Researcher: Which surface of the target, a bacterial NUDIX hydrolase, does this 64-residue minibinder cover? Here are the sequences.

Target: MKLFKQDAKKKWLKSLPSRVSSAAMILENEVGQILIVKANYKPHWTLPGGVVDPGETPKEAAIRETFEEVGVRLDPRKVAFVAVINRKSDIADTYQFLFKAVLRKGALREIVLQATEIDEYALVTRAQVATKDRYYGKVIEHWAAGRTGYLEQTFGRGDA

Starting binder: SRVDRIEITREGVFAVDKDGKILKTLKDMDEAIDLLMTADYPIIVRKNEPLPENAKNVLRQLGL

Predicted complex (target, then binder):
């Protein structure tokens, strides 16, 4: 076995199972409101976010998706980790990474929605987000109670 | 009447009710942001969505 050759090691690592990861951003303003968005093809609201691309960290993906979807540029040094969610469903097992950043009043003036996908945004309280965001609302309640870290969610058919 | 959403259009920034009736023409985005941050209920913001031309004709006939 050629275990110590770098090409053989790279091949072995790429053959291992992997999970799709996504990342999302809690954008909270100075009065405690959180930005949520509504895609034109979905019946529900959610946080800015999306799939982690090759070569990206989950933090980089959350920052990139925030800019793509709502036009807000974030300083990576001011982005904080909130949670990782192991999400199990009939369709897939995935990791969902959740980060937080401050949404300054000036950034609200500069919001530019991704016109092909995102119709609307809203600013909601932490308590209200659970009634609007099917995927992250429970995690946001957990975070609002002062908890961070690892969470597990199991969804039924069609939820993931 | 309660503001349901803010419509950001080429014709201006409008606070509208749940039926789409214009309640106020907002001066600028600063006034819109102040409304968003001071309201104790959610206000939806829609930006850069052009109305279909036939919908625009109906709104003009209704004075909207």
């Amino acid at each position: 076995m050629k275990l110590f050759k770098q090409d053989a090691k790279k091949k072995w690592l790429k053959s291992l199972p992997s999970r799709v990861s996504s990342a999302a951003m809690i954008l909270e303003n100075e009065v405690g409101q959180i930005l949520i968005v509504k895609a034109n093809y979905k019946p529900h609201w959610t946080l800015p976010g999306g799939v982690v691309d090759p070569g990206e960290t989950p933090k980089e993906a959350a920052i990139r998706e925030t800019f793509e979807e709502v036009g807000v540029r974030l300083d990576p040094r001011k982005v904080a980790f909130v949670a990782v969610i192991n999400r199990k469903s009939d369709i897939a097992d995935t990791y969902q990474f959740l980060f937080k950043a401050v949404l300054r009043k000036g950034a609200l003036r500069e919001i530019v929605l991704q016109a092909t996908e995102i119709d609307e945004y809203a600013l909601v309280t932490r308590a209200q987000v659970a009634t609007k965001d099917r995927y992250y609302g429970k995690v946001i309640e957990h975070w609002a109670a002062g908890r961070t870290g690892y969470l597990e969610q199991t969804f039924g058919r069609g939820d993931a | 009447s309660r503001v349901d959403r803010i419509e950001i259009t080429r014709e201006g920034v409008f606070a509208v009710d749940k039926d789409g009736k214009i309640l106020k023409t907002l001066k600028d985005m600063d006034e819109a942001i102040d409304l968003l941050m001071t309201a104790d209920y959610p206000i939806i913001v829609r930006k850069n969505e052009p109305l279909p031309e036939n919908a625009k004709n109906v709104l003009r006939q209704l004075g909207l």

Modeller: It covers a helix, an exposed strand edge and nearby loops. The binder's first helix lies against target Lys105, Leu108 and Arg109, while binder Val45 pairs backbone to backbone with target Tyr121. All structures and binding changes here are computed, and none is confirmed by measurement.

Researcher: The first mutant has Pro42 to Ser, Ile43 to Asp and Glu49 to Lys. Pro42 rests on target Val124 and Gln128, while the other two only graze the target. Hypothetically, is binding worse or better?

Modeller: Far worse, by prediction, so the starting design stays. No reliable bound arrangement emerges. Making two nonpolar loop residues polar may be costly, but the three changes can't be separated.

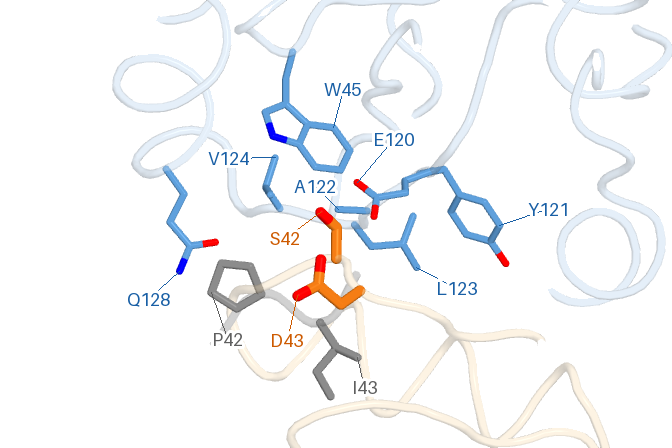
Pro42 to Ser and Ile43 to Asp, overlaid on the earlier pose near target Tyr121, Val124 and Gln128, with old side chains gray, new ones orange and target residues blue. In every panel, a dashed line is a polar contact in that particular model; the discussion ignores those that don't recur across predictions.

Researcher: Binder Ile44 sits in that loop, against target Trp45 and Glu120. So if I introduce Ile44 to Pro, does binding go down?

Modeller: No, predicted binding rises greatly, making this the best design so far. Proline keeps both contacts, and binder Pro42 gains target Arg134, though binder Met37 loses target Glu30. Replacing the branched isoleucine may let the loop settle better.

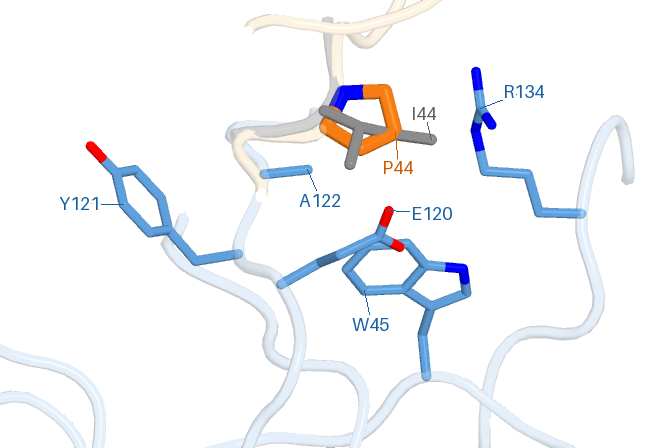
Ile44 to Pro, beside target Trp45, Glu120 and Arg134.

Researcher: Predict the consequence of Met37 to Val, Arg46 to Lys and Lys47 to His. Met37 touches target Val31 and Lys105, Arg46 forms a salt bridge with target Glu120, and Lys47 brushes target Asp119.

Modeller: Probably much weaker engagement, so we keep Pro44 alone. The model finds no dependable placement. Lysine retains arginine's charge but may miss its bridging geometry, although either other change could be responsible.

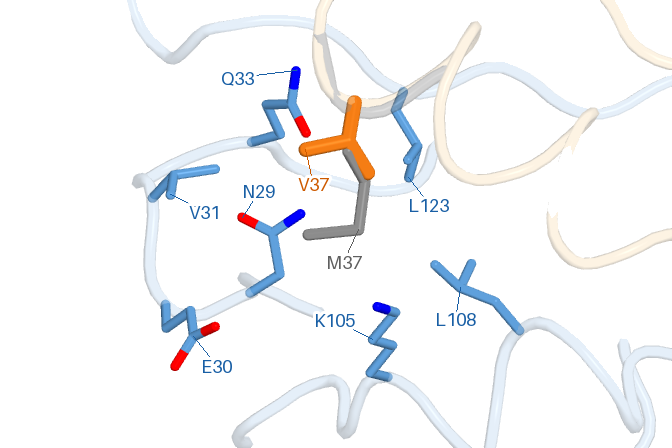
Met37 to Val, near target Val31, Lys105 and Leu108.

Researcher: Rank Ile33 to Tyr, Leu36 to Trp and Met37 to Asn against the best design so far. On the target, Ile33 meets Lys105, Leu108 and Arg109, Leu36's backbone bonds to Gln33, and Met37 meets Val31 and Lys105.

Modeller: The existing design is predicted to bind far more strongly. The mutant has no convincing docked position. Two large rings on one helix face may crowd the target.

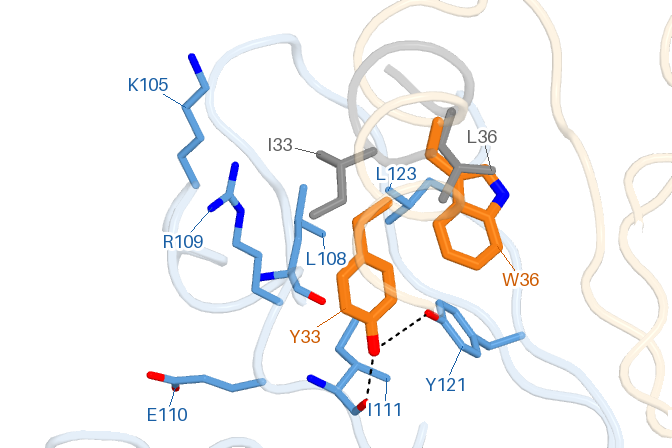
Ile33 to Tyr and Leu36 to Trp, facing target Lys105, Leu108, Arg109 and Tyr121.

Researcher: Do Ile33 to Val, Tyr41 to Leu and Leu51 to Arg strengthen or weaken binding? Ile33 has those same partners, Tyr41 skims target Gln128, and Leu51 has no lasting target contact.

Modeller: They are predicted to weaken it greatly and are dropped. Valine keeps isoleucine's partners, but the binder shifts, losing Pro42's contact with target Arg134 and Pro44's with target Glu120. Leu41 and Arg51 make no stable contact, and the cause is unresolved.

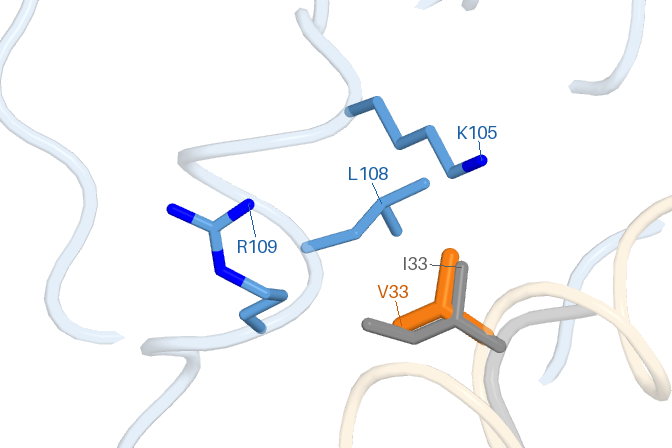
Ile33 to Val, against target Lys105, Leu108 and Arg109.

Researcher: Would Met37 to Glu, Lys47 to Gln and Glu49 to Gly make it worse or better? Met37 lies on target Val31 and Lys105, Lys47 just reaches target Asp119, and Glu49 holds nothing steadily.

Modeller: Better, in the prediction, and all three carry forward. Gln47 lies against target Leu113 and hydrogen-bonds to the backbone of target Ile111 and Leu113. Glu37 only grazes the target, and Gly49 stays clear. An amide suits exposed backbone, so Gln47 is a plausible contributor, though it isn't tested alone.

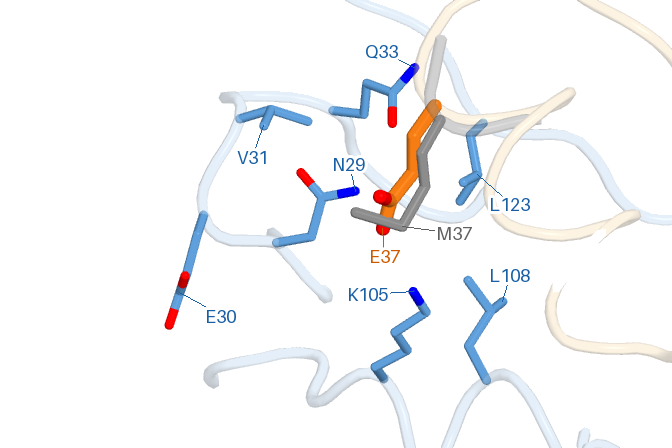
Met37 to Glu, near target Asn29, Gln33, Lys105 and Leu123.

Researcher: Leu36 touches target Leu123 and bonds to target Gln33, Ala39 brushes target Gln128, and Leu59 has no regular partner. With Leu36 to Met, Ala39 to Ser and Leu59 to Arg, does binding go down?

Modeller: No, computed binding goes up, and this becomes the best design so far. Met36 spreads across target Tyr121, Ala122 and Leu123, perhaps because its flexible chain follows the surface. The backbones of binder Glu37 and Asp40 gain bonds to target Gln33 and Gln128, respectively. Ser39 and Arg59 add no direct grip, but may still contribute.

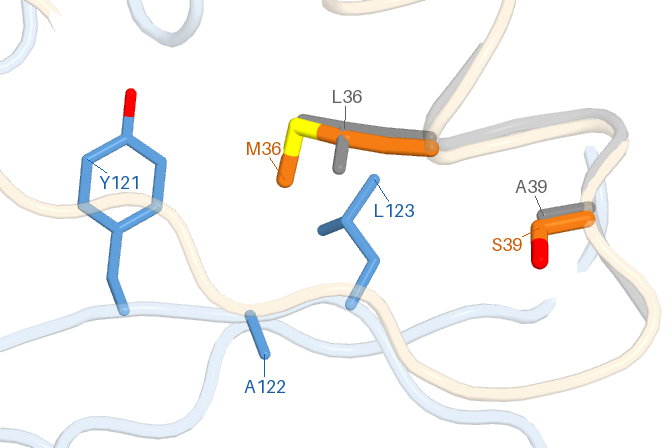
Leu36 to Met and Ala39 to Ser, with target Tyr121, Ala122 and Leu123.

Researcher: Predict the effect of Pro44 to Lys, where proline rests on target Trp45 and Glu120.

Modeller: Probably no real change in engagement, so proline stays. Lysine keeps both contacts, while binder Met36 trades its packing for a backbone bond to target Gln33. Since a flexible residue does about as well, proline's earlier advantage may owe more to removing isoleucine than to rigidity.

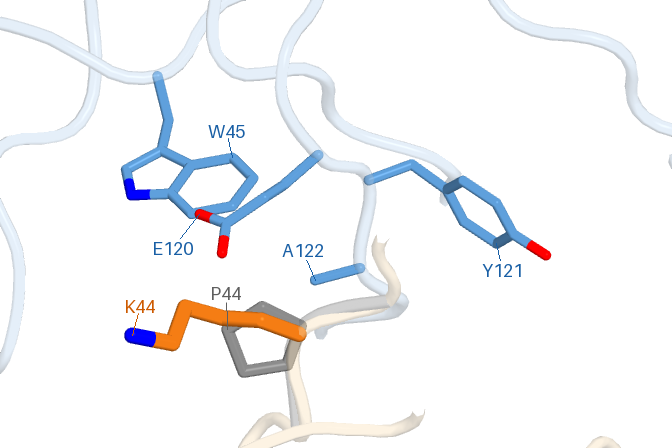
Pro44 to Lys, beside target Trp45 and Glu120.

Researcher: Val45 both pairs with and leans on target Tyr121. Which binds more strongly, Val45 to Phe or the best design so far?

Modeller: The valine design, by a wide predicted margin. Phenylalanine preserves the pairing, but the binder moves. Its Met29 and Asp30 stop packing against target Arg109, and its Met36 leaves target Tyr121. The ring probably needs more room than this site offers.

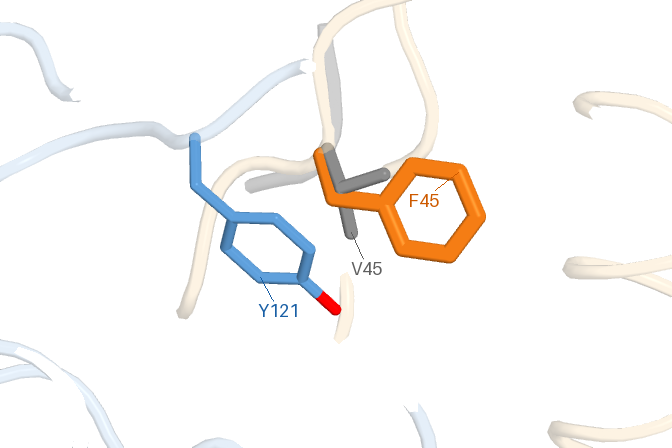
Val45 to Phe, against target Tyr121.

Researcher: Do Met29 to Tyr, Met36 to Ser and Pro42 to Asp strengthen or weaken binding? On the target, Met29 touches Arg109, Met36 covers Tyr121 through Leu123, and Pro42 meets Val124, Gln128 and Arg134.

Modeller: They are predicted to weaken it severely and aren't kept. No trustworthy complex forms in the model. Serine and aspartate would remove nonpolar surface from two contact patches, a likely cost.

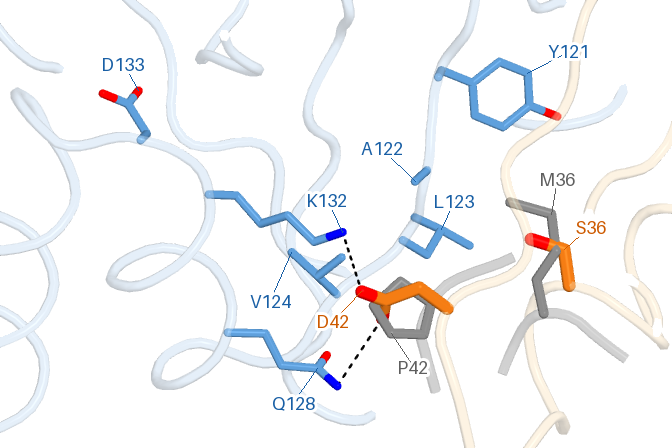
Pro42 to Asp and Met36 to Ser, near target Tyr121, Leu123, Val124 and Gln128.

Researcher: Hypothetically, are Ile33 to Lys, Tyr41 to Leu and Leu64 to Ala worse or better? Ile33 sits among target Lys105, Leu108 and Arg109, Tyr41 grazes target Gln128, and Leu64 has no steady partner.

Modeller: Far worse, as modelled, so we discard them. Lys33 retains only target Leu108, possibly repelled by the positive neighbours. Binder Glu37 loses the salt bridge it has with target Lys105 in the best design so far and nears the like-charged target Glu30. Leu41 appears in both this and the Val33 mutant, so it is also suspect.

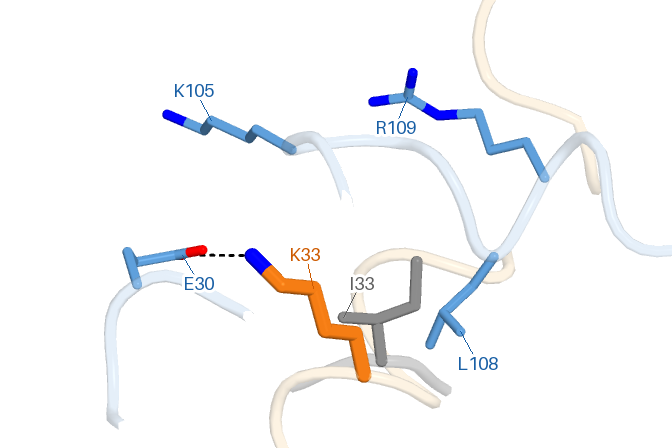
Ile33 to Lys, among target Glu30, Lys105, Leu108 and Arg109.

Researcher: Besides its packing, Pro42 bonds through its backbone to target Arg134. So if I introduce Pro42 to Asp alone, does binding go down?

Modeller: Yes, predicted binding drops sharply, and proline remains. Aspartate keeps target Val124 and gains a salt bridge with target Lys132, but loses target Gln128 and Arg134 as the binder shifts. The new charge pair apparently can't replace the ring's fit.

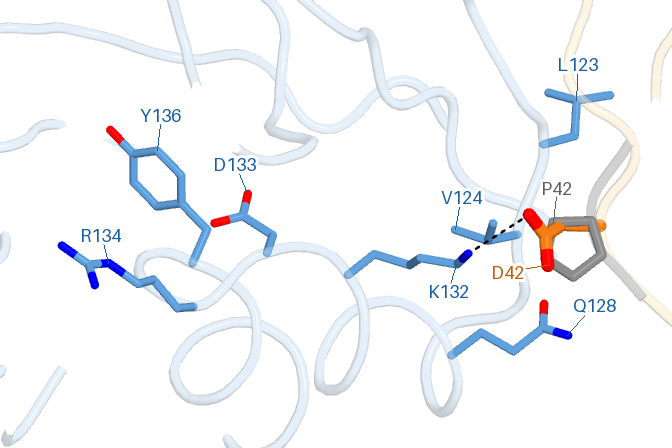
Pro42 to Asp, near target Val124, Gln128, Lys132 and Arg134.

Researcher: Predict the consequence of Asp19 to Asn, in a binder loop with no persistent target contact.

Modeller: Engagement is probably unchanged, and Asp19 stays. Asparagine also sits apart from the target, which likely explains the tolerance. Binder Met29 loses target Arg109 without evident cost.

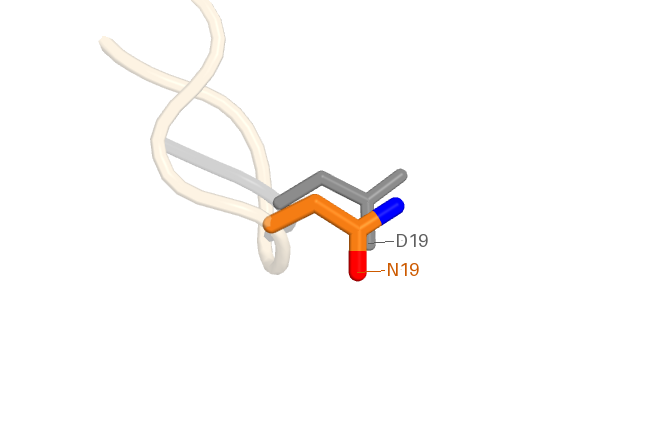
Asp19 to Asn, with no target residue close enough to draw.

Researcher: Rank Glu37 to Gly, Val45 to Ile and Leu51 to Ile against the best design so far. Glu37 engages target Gln33 and Lys105, Val45 pairs with target Tyr121, and Leu51 has no stable contact.

Modeller: The unchanged design is predicted to be far stronger. Gly37 forfeits the salt bridge and may loosen the helix. Ile45 still pairs, but the binder shifts and its Asp40 loses target Gln128. Extra bulk at 45 could matter, as with phenylalanine.

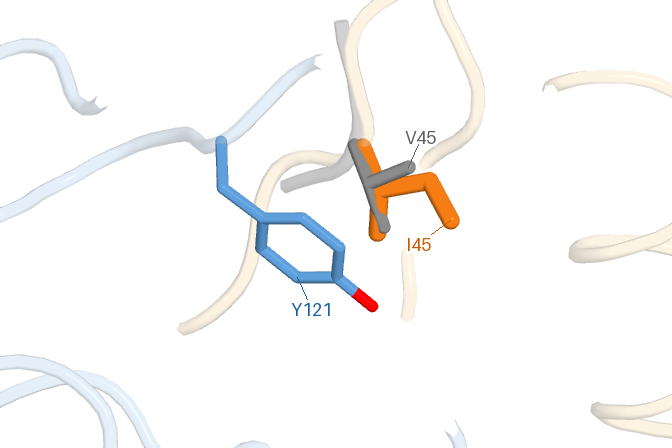
Val45 to Ile, beside target Tyr121.

Researcher: Do Glu37 to Gln, Asp40 to His and Arg59 to Leu strengthen or weaken binding? Glu37 bridges to target Lys105, Asp40's backbone bonds to target Gln128, and Arg59 has no steady partner.

Modeller: They are predicted to weaken it greatly and are set aside. Gln37 holds target Gln33 but loses the bridge, His40 merely brushes target Gln128, and the binder moves. Losing two negative charges may hurt on this fairly positive surface.

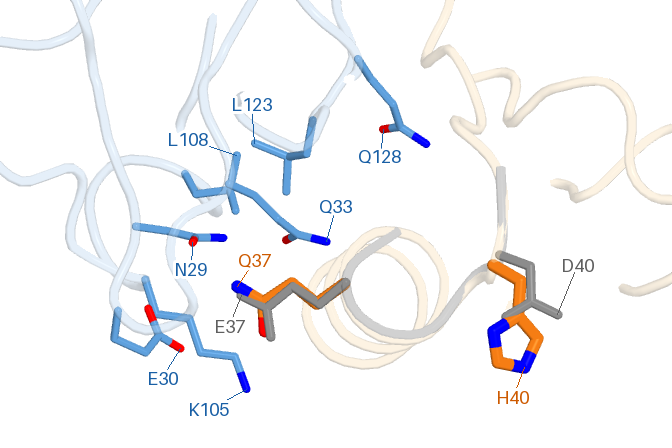
Glu37 to Gln and Asp40 to His, near target Gln33, Lys105 and Gln128.

Researcher: Met36 lies along target Tyr121, Ala122 and Leu123. Would Met36 to Phe be worse or better?

Modeller: Much worse, by prediction, so methionine stays. The ring swaps target Ala122 for Leu108, while binder Asp40 and Pro42 lose their backbone bonds to the target. A rigid ring may disturb the adjoining loop's seating.

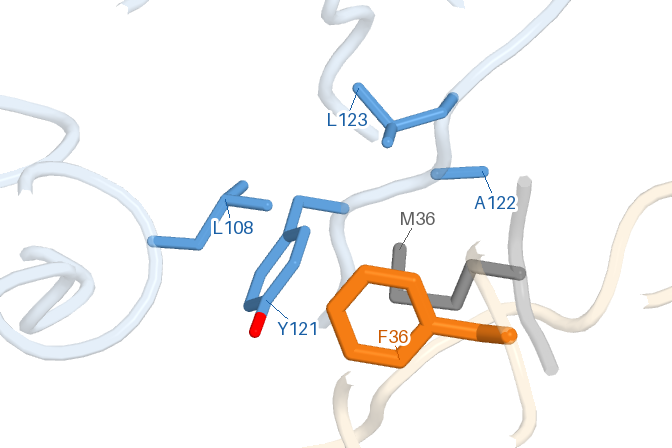
Met36 to Phe, among target Leu108, Tyr121, Ala122 and Leu123.

Researcher: And with Met36 to Trp, on that same patch, does binding go down?

Modeller: Yes, it drops steeply in the model, and methionine stays again. Tryptophan keeps the patch and adds target Leu35 and Leu108, but the binder is displaced and its Glu37 loses the bridge to target Lys105. The added contact seems to cost the overall fit.

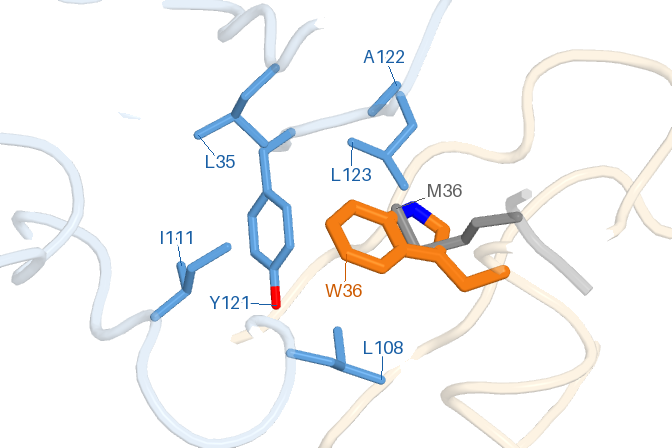
Met36 to Trp, near target Leu35, Leu108, Tyr121 and Leu123.

Researcher: Predict the consequence of Arg10 to Ala, Gln47 to Phe and Pro52 to Ser. Only Gln47 steadily touches the target, bonding to the backbone of its Ile111 and Leu113.

Modeller: Probably weaker engagement, so these aren't adopted. Phe47 rests on target Val112 and Leu113, but its ring can't make those hydrogen bonds. That is a likely cause, though the other changes may contribute.

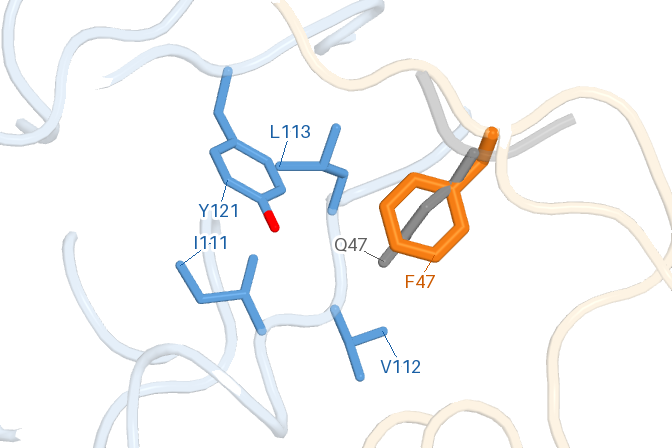
Gln47 to Phe, beside target Ile111, Val112 and Leu113.

Researcher: Which design comes out best overall?

Modeller: The one carrying Leu36 to Met, Met37 to Glu, Ala39 to Ser, Ile44 to Pro, Lys47 to Gln, Glu49 to Gly and Leu59 to Arg. It is predicted to bind far better than the start, with a confidently modelled interface.

Final binder: SRVDRIEITREGVFAVDKDGKILKTLKDMDEAIDLMETSDYPIPVRQNGPLPENAKNVRRQLGL

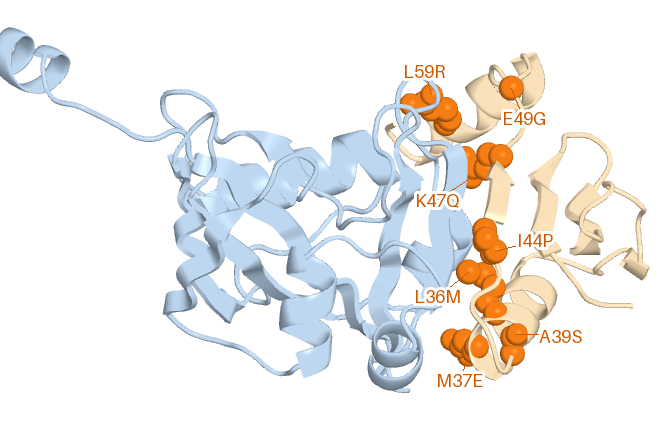
The final complex, with the target pale blue, the binder pale orange and side chains that differ from the start as orange spheres.

Researcher: So what does this target want from a binder?

Modeller: On the binder's helix, the predictions favor nonpolar Ile33 against target Leu108, flexible Met36 over target Tyr121 through Leu123, and acidic Asp30 and Glu37 facing target Arg109 and Lys105. In the loop, they favor Pro42 against target Val124 and Arg134, with proline or lysine at 44. On the strand, they favor compact Val45 pairing with target Tyr121, Arg46 bridging to target Glu120, and Gln47 bonding to the backbone of target Ile111 and Leu113.

Support for 33, 37, 46 and 47 comes from combined changes, and for Asp30 only from its contacts. The clearest things to avoid are aromatic rings at 36, phenylalanine at 45 and aspartate at 42, each predicted to cost a great deal on its own.